Nanobody mutants against an Asgard GTP-binding protein

The site on this GTP-binding protein from the Asgard group posed a mixed chemical problem. Hydrophobic side chains lay among flexible, charged lysines, so a binder had to cover greasy patches while accommodating nearby charges and exposed backbone. Nothing was measured: every structure and outcome here came from computational prediction.

Target sequence: MSESTKPSKPKKIAKILIMGLDNSGKTSILLSLQKSVNQKKINLLTYYSLKPTPGLNIISIDKQDTRFNIWELGGQQQYRDEYLQDLEKYIQETSKFIYVIDVQDIDRYVEALQYFEDIFKHFNEQDRKKIQLSIFLHKFDPGLDEEPNFSYKTVSTRLTDKISSMIPSDVNYNIFKTTIYTIFEKKLLESVSDEFFTIL

Starting nanobody: QVQLVESGGGMVQPGGSLRLSCAASGFTFSNYAMSWVRRAPGKGPEWVSYIFRSVNVGIYADSVKGRFTISRDNAKNTLYLQMNSLKPEDTALYYCARLMYDGVVEIDYWGQGTQVTVSS

Computed backbone of the complex, before any changes:
């Protein structure tokens, strides 16, 4: 085929995989990003009416030269068991893995950390070189770090130090605090968007 | 070496159906994600659909969602696009494309294309 009849290259495709326990707030993060992309006003009542995501939900968002396919995996136990039995089905061709932890759900920290560990051990060395990793500490609402259970030291001891110990030192990752209240400040919402869509 | 040969195009009335096929050779078909891309007259290329290498999850452009179905038969090294409820806007040259994953997914090989024309 002559070069004059060949189509120009379409957008790159990047898959973002989002996992976490039920009620960790995966869907609320996606709603905030839809506000950023569509410049739509979304209020707090919308966030409070969100329901658990059943199974796999896929949405697409175009940014610059890349089409992002965002795979949101429901976090209820029945779905988590299904994913772990055939995890390669879900992680293949992934550009970014985002694991979401509800920072306010202290009683389930151990469960959330165990689920992360179960997922991450299925990423082979090649996956780890090609997949950007981000841990979203979600529902880190303004002023929460002033409470004793959510001070920097307490969160580090109970969550972030344990996460860091599960990830080899040669794997790049980021731990990022988020909250739905970013919808009130454009610069904060942009930082969530920047972290969410950053790939290797 | 790598060859992608599309077939099944033609002329059809609005509301009609066509099934496109893409015969792949010169590589291990099951190791690659595959896609359909189309180019309408005077337009740039548009992702129609793509399918990951080992799962039956097809992703579609909004303009074709619910009307088109991508599938693959790894045993026959063949990619398919079932096109139903065709519209004049679907008139285009349809290309089979192989996708390479290296952190992101990009096209690395194209077929020659097969023409689909939808007109009354």
């Amino acid at each position: 085929m002559s070069e004059s009849t060949k189509p120009s290259k379409p957008k790159k495709i990047a898959k973002i995989l989002i996992m976490g326990l039920d009620n960790s707030g995966k869907t609320s993060i996606l709603l905030s990003l839809q506000k950023s992309v569509n410049q739509k006003k979304i209020n707090l009542l919308t966030y409070y009416s969100l329901k658990p995501t059943p199974g796999l939900n896929i949405i697409s968002i175009d940014k610059q030269d890349t089409r992002f396919n965002i795979w949101e995996l429901g976090g209820q136990q029945q779905y988590r068991d299904e994913y772990l039995q055939d995890l390669e089905k879900y992680i293949q061709e992934t550009s970014k893995f985002i694991y979401v932890i509800d920072v306010q759900d202290i009683d389930r920290y151990v469960e959330a950390l165990q689920y992360f560990e179960d997922i991450f051990k299925h990423f082979n060395e090649q996956d780890r070189k090609k997949i950007q990793l981000s841990i979203f500490l979600h529902k880190f609402d303004p002023g929460l770090d002033e409470e004793p259970n959510f001070s920097y030291k307490t969160v580090s001891t109970r969550l972030t130090d344990k996460i860091s110990s599960m990830i080899p030192s040669d794997v790049n990752y980021n731990i990022f605090k988020t909250t739905i209240y970013t919808i009130f400040e454009k610069k904060l919402l942009e930082s969530v968007s920047d972290e969410f869509f950053t790939i290797l | 070496q790598v060859q992608l040969v599309e077939s099944g195009g033609g002329m059809v009335q609005p509301g009609g159906s066509l099934r496109l096929s893409c015969a792949a050779s010169g590589f291990t078909f099951s190791n690659y994600a595959m896609s359909w891309v189309r180019r309408a007259p005077g337009k740039g290329p548009e992702w129609v659909s793509y399918i990951f290498r080992s799962v039956n999850v097809g992703i579609y452009a909004d303009s074709v969602k619910g009307r088109f179905t991508i599938s693959r038969d790894n045993a026959k090294n063949t990619l398919y696009l079932q096109m139903n409820s065709l519209k004049p806007e679907d008139t285009a040259l349809y290309y089979c494309a192989r996708l390479m994953y290296d952190g992101v997914v990009e096209i690395d090989y194209w077929g020659q294309g097969t023409q689909v024309t939808v007109s009354s």

Residues were numbered sequentially along each chain, not by an antibody scheme. Each mutant was built from and compared with the reference, the best design so far, initially the starting nanobody.

1. Introducing Tyr101→Ile + Val105→Thr was predicted to lower binding sharply. In CDR3, Tyr101 had rested against target Glu93, Thr94 and Lys130 and hydrogen-bonded to the Thr94 backbone. Val105 had paired backbones with target Ile13 and packed against it. The mutant could not be placed reliably, and the lost ring or the added polarity might have been responsible.

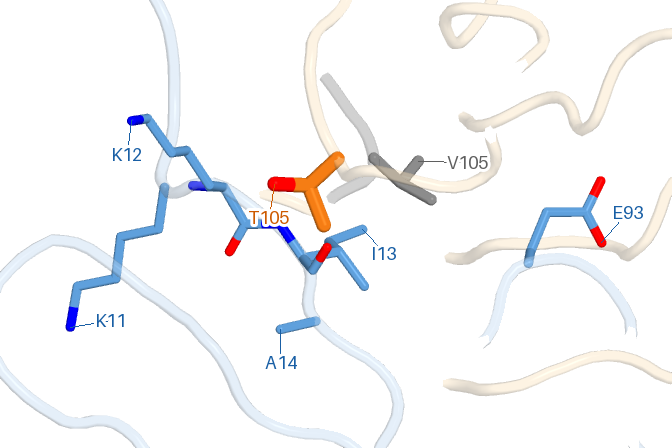
Val105→Thr overlaid on the reference pose near target Lys12, Ile13 and Glu93, with the old side chain gray, the new one orange and target residues blue. Throughout, dashed lines are the polar contacts of just the one model drawn; the text follows the consensus of the predictions, so the two can differ.

2. The Tyr101→His form was predicted to grip the target far less tightly, and no dependable pose emerged. Histidine is smaller and more polar than tyrosine, suggesting that the surface formed by target Glu93, Thr94 and Lys130 preferred a larger, more hydrophobic ring.

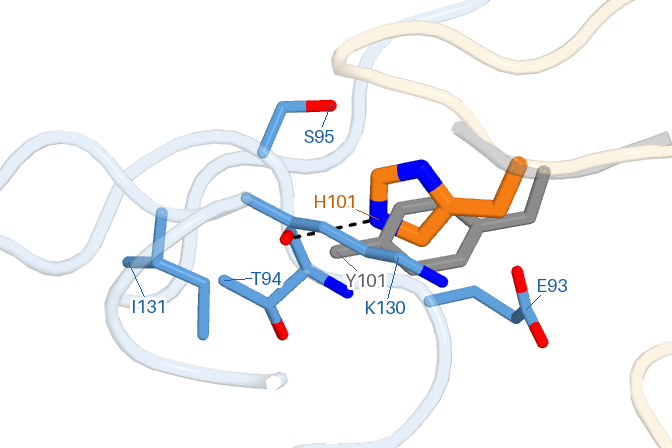
Tyr101→His beside target Glu93, Thr94 and Lys130.

3. When Val55→Asp + Tyr101→His was made, modelled binding was much worse. Val55 in CDR2 had touched target Lys89, a plausible partner for aspartate, but the mutant's placement was too uncertain to show any pairing. His101 had already been damaging alone, which obscured the aspartate's effect.

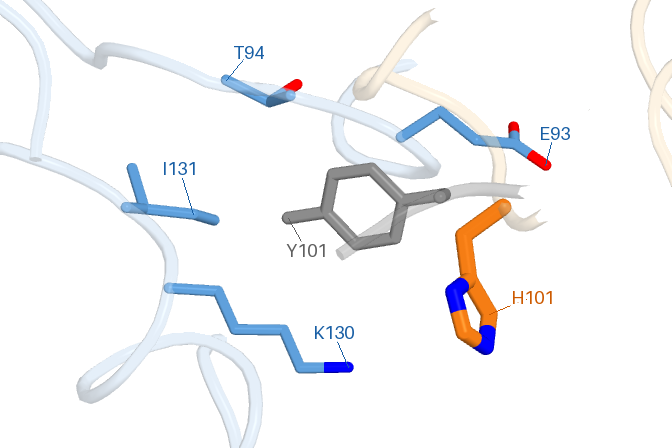
Tyr101→His overlaid on the reference pose near target Glu93, Thr94 and Lys130.

4. The computed outcome of Ile59→Arg + Val105→Ala was a strongly destabilized complex with no trustworthy geometry. Ile59 in CDR2 had contacted target Ile58, and binder Val105 had contacted target Ile13. Putting a charge at one hydrophobic contact and trimming the other could each have been costly.

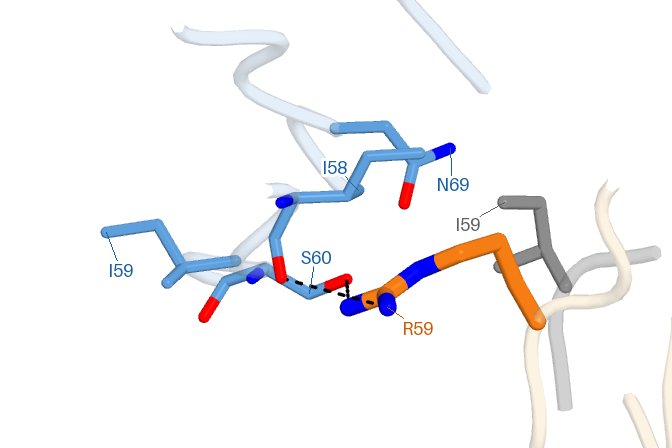
Binder Ile59→Arg near target Ile58, Ser60 and Asn69.

5. Basically, Gly103→Glu + Val104→Asn pushed predicted binding far downward. The backbone of Gly103 in CDR3 had hydrogen-bonded to target Ser95, whereas Val104 had only grazed the target. A side chain at 103 might have crowded that close approach, although no reliable pose was available to check.

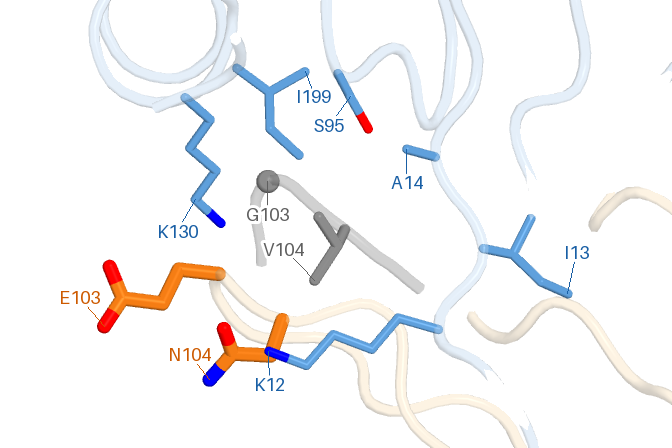
Gly103→Glu + Val104→Asn overlaid on the reference pose near target Lys12, Ser95 and Ile199.

6. Introducing Gly103→Thr + Val105→Arg was expected to lower binding greatly, and the complex was left poorly defined. Threonine could have restricted the backbone that reached target Ser95, while arginine put a long, charged side chain where valine had met target Ile13. Their effects were not separable.

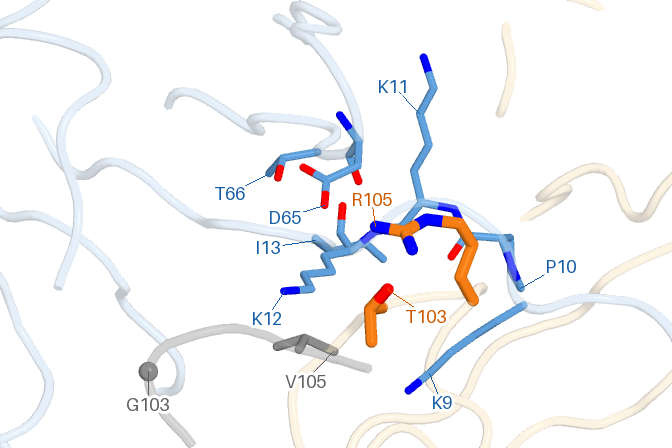
Gly103→Thr + Val105→Arg overlaid on the reference pose near target Lys12, Ile13 and Asp65.

7. The Val57→Ile + Val104→Thr form was modelled as gripping about as tightly as the reference. Both valines had made only glancing contact. Ile57 in CDR2 now reached target Trp71, and Thr104 settled against target Lys12. The added contacts brought no evident benefit, so the starting nanobody remained the reference.

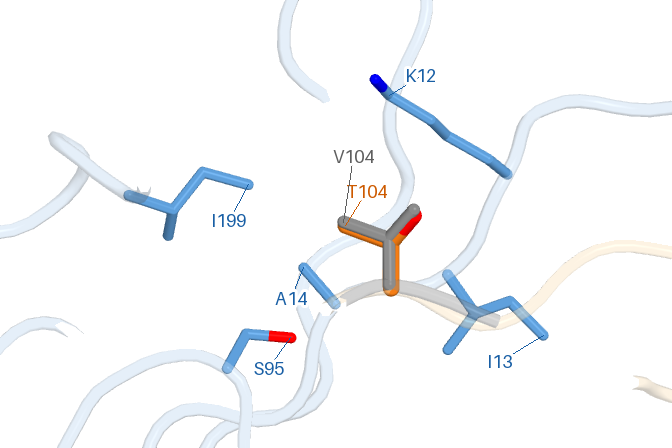
Val104→Thr near target Lys12, Ala14 and Ser95.

8. With Ala33→His + Tyr50→Trp, the nanobody was predicted to bind far worse and found no convincing position. Ala33 in CDR1 had only skimmed target Glu93, but Tyr50 in CDR2 had lain against target Ile13 and Asn69, hydrogen-bonding to the latter. Added bulk at either position, or loss of that bond, was a possible cause.

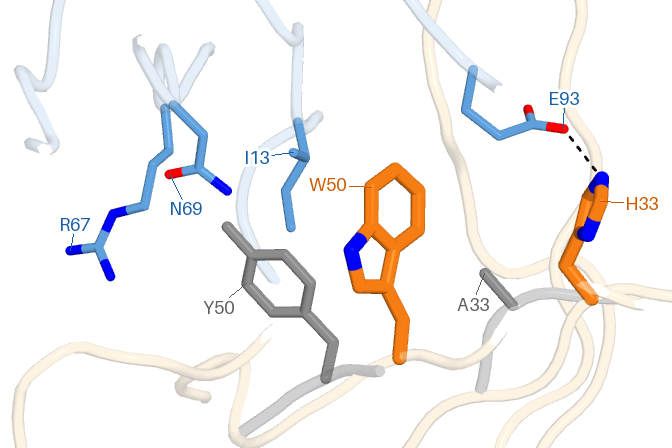
Ala33→His + Tyr50→Trp near target Ile13, Asn69 and Glu93.

9. The predicted outcome of Tyr101→Phe + Asp102→Met was severe destabilization, with the binder's orientation unresolved. Phenylalanine preserved the ring without its hydroxyl, while methionine removed the charge that had formed a salt bridge with target Lys130. Losing that bridge was a plausible explanation, though this pair did not isolate it.

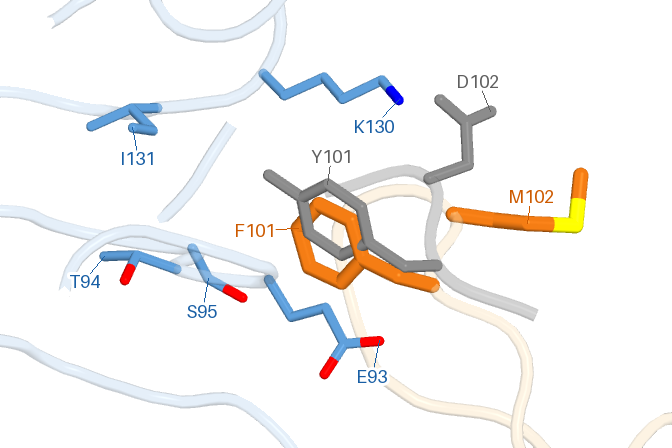
Tyr101→Phe + Asp102→Met near target Glu93, Thr94 and Lys130.

10. Ser54→Gly pushed computed binding far upward. Serine in CDR2 had merely leaned on target Gln92, whereas glycine formed a backbone hydrogen bond to it. Binder Phe52 also gained contact with target Glu93. Glycine's conformational freedom probably let the loop fit more closely. This mutant became the reference.

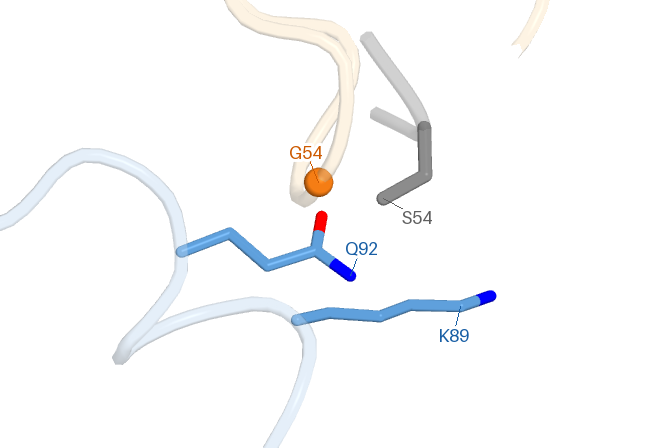
Ser54→Gly beside target Lys89 and Gln92.

11. Introducing Tyr50→His + Gly54→Ser lowered predicted binding steeply and left no credible pose. Restoring serine reversed the favorable change beside target Gln92, which might alone have explained the drop. The shorter histidine may also have fallen short of target Ile13 and Asn69.

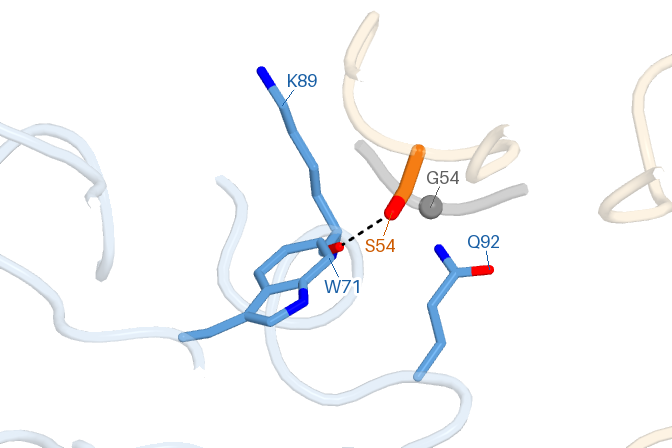
Gly54→Ser near target Trp71, Lys89 and Gln92.

12. The Phe52→Tyr form was predicted to grip less tightly. This CDR2 ring still met target Lys15, Trp71 and Glu93, and it gained a hydrogen bond to target Asn69 while losing contact with Ile13. The new bond apparently did not repay the lost packing or the cost of stripping water from a hydroxyl.

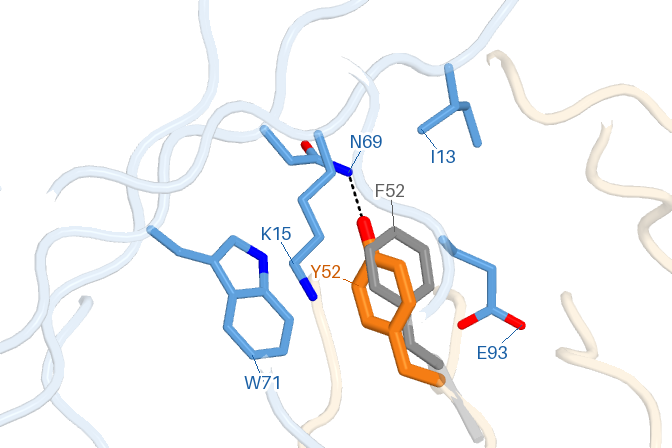
Phe52→Tyr among target Ile13, Lys15, Asn69 and Trp71.

13. When Arg53→Tyr was made, the nanobody bound worse in the model. Tyrosine kept this CDR2 position against target Gln92 and Glu93 but gave up the salt bridge to Glu93, which also lost contact with binder Val105. Packing without a polar interaction seemed a poor match here.

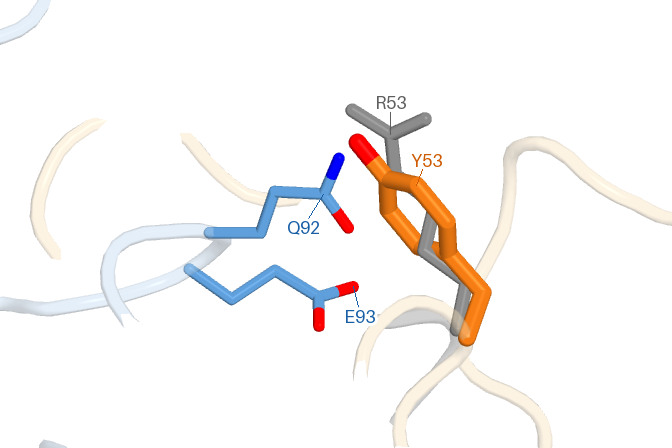
Arg53→Tyr beside target Gln92 and Glu93.

14. The modelled outcome of Arg53→Asn + Met100→Val was a more stable complex. Asn53 exchanged the salt bridge for a backbone hydrogen bond to target Glu93, so a positive charge was evidently dispensable. Position 100 in CDR3 had no persistent target contact before or after, leaving any contribution unexplained. Neither mutation could be credited alone, and both entered the reference.

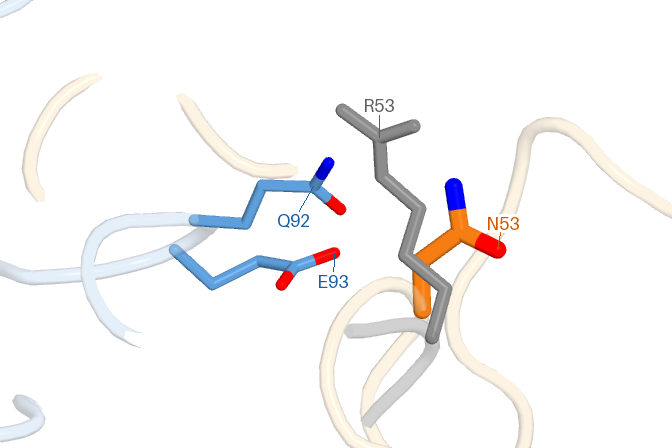
Arg53→Asn beside target Gln92 and Glu93.

15. Overall, Tyr101→Phe + Val105→Leu pushed predicted binding upward. Phe101 lost the hydrogen bond to target Thr94 but retained the ring's packing, and Leu105 kept valine's contacts, including the backbone pairing with target Ile13. Elsewhere, binder Phe52 traded target Glu93 for Asn69, while binder Val37 and Ile59 lost touch with target Pro10 and Trp71, respectively. These contacts did not clearly explain the gain, though a better hydrophobic fit was possible. Both mutations were carried forward.

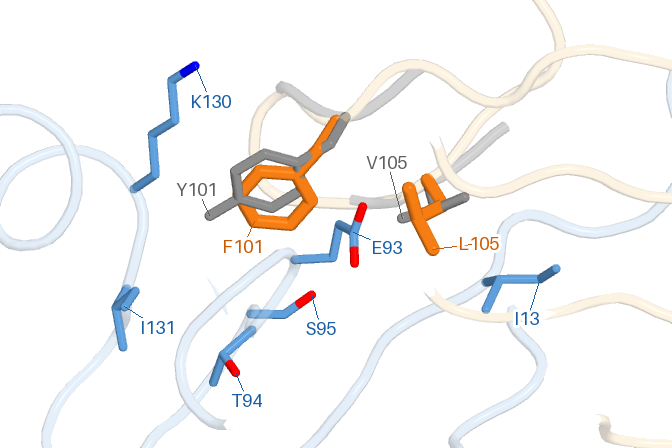
Tyr101→Phe + Val105→Leu near target Ile13, Glu93, Thr94 and Lys130.

16. Introducing Phe52→Leu + Asn53→Tyr was predicted to lower binding greatly. Leucine held on to target Trp71 but lost Lys15 and Asn69, and tyrosine replaced hydrogen bonds to target Gln92 and Glu93 with simple packing. Binder Val37 regained target Pro10, but binder Pro45, Val57 and Ile59 each lost a contact. Together, the mutations probably loosened the fit of CDR2.

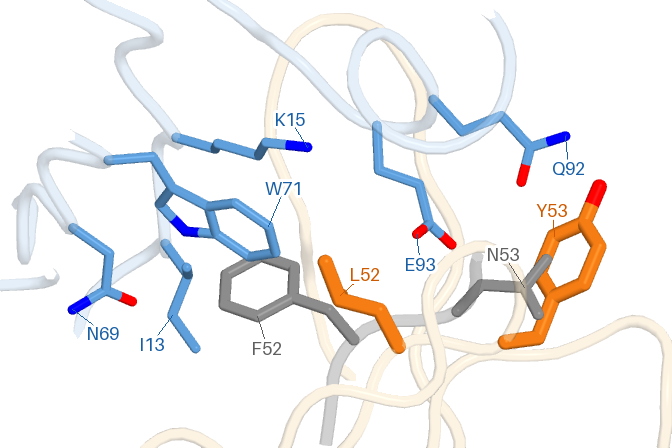
Phe52→Leu + Asn53→Tyr near target Lys15, Trp71, Gln92 and Glu93.

17. The Phe52→Tyr + Asp102→Asn form was computed to grip less tightly. Tyr52 again hydrogen-bonded to target Asn69, while neutral Asn102 lost the salt bridge and scarcely reached target Lys130. Because Tyr52 had been unfavorable alone, the cost of removing the charge remained uncertain. The reference was retained.

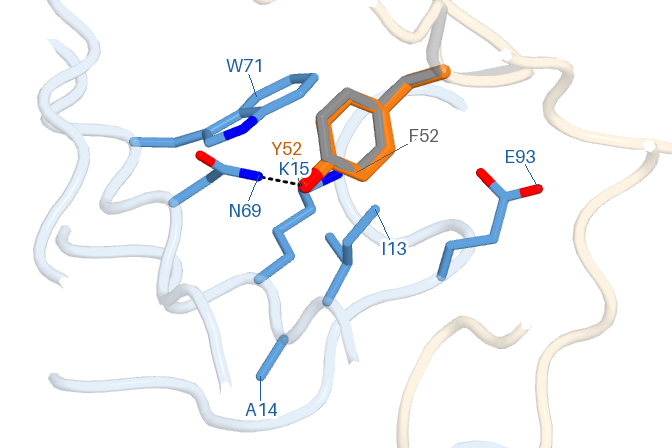
Phe52→Tyr near target Lys15, Asn69, Trp71 and Glu93.

The best design overall was mutant 15, carrying Arg53→Asn + Ser54→Gly + Met100→Val + Tyr101→Phe + Val105→Leu. Its interface was confidently modelled, and its predicted binding was far better than that of the starting nanobody.

Final sequence: QVQLVESGGGMVQPGGSLRLSCAASGFTFSNYAMSWVRRAPGKGPEWVSYIFNGVNVGIYADSVKGRFTISRDNAKNTLYLQMNSLKPEDTALYYCARLVFDGVLEIDYWGQGTQVTVSS

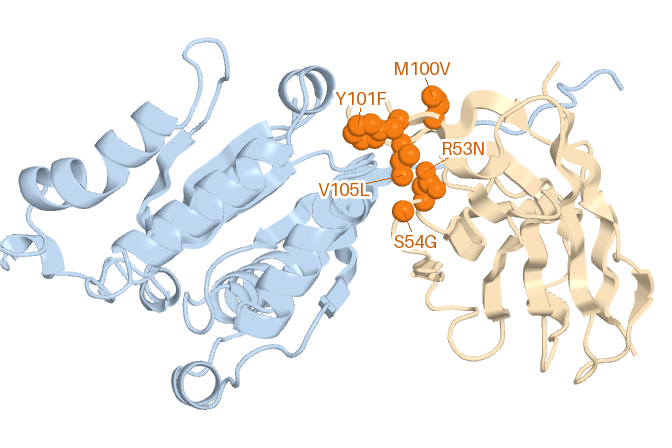
The final complex, with the target pale blue, the binder pale orange and side chains differing from the start as orange spheres.

In the binder's CDR2, the predictions favored phenylalanine at 52 against target Lys15, Asn69 and Trp71, then a compact polar residue at 53 and glycine at 54 for hydrogen bonds to target Gln92 and Glu93. The glycine was the only gain traced to a single mutation. In CDR3, they favored a hydrophobic aromatic ring at 101, an acid at 102 facing target Lys130, glycine at 103 beside target Ser95, and an aliphatic residue at 105 against target Ile13, although most of that evidence came from paired mutations.

The final interface also rested on binder Tyr50 against target Ile13 and Asn69, and on untested residues such as binder Glu106, paired with target Lys9, and framework Trp47 and Trp110 against target Pro10. The predictions argued against tyrosine at binder positions 52 or 53 and histidine at 101. Less directly, they disfavored adding charge at hydrophobic contacts, neutralizing 102 or giving 103 a side chain.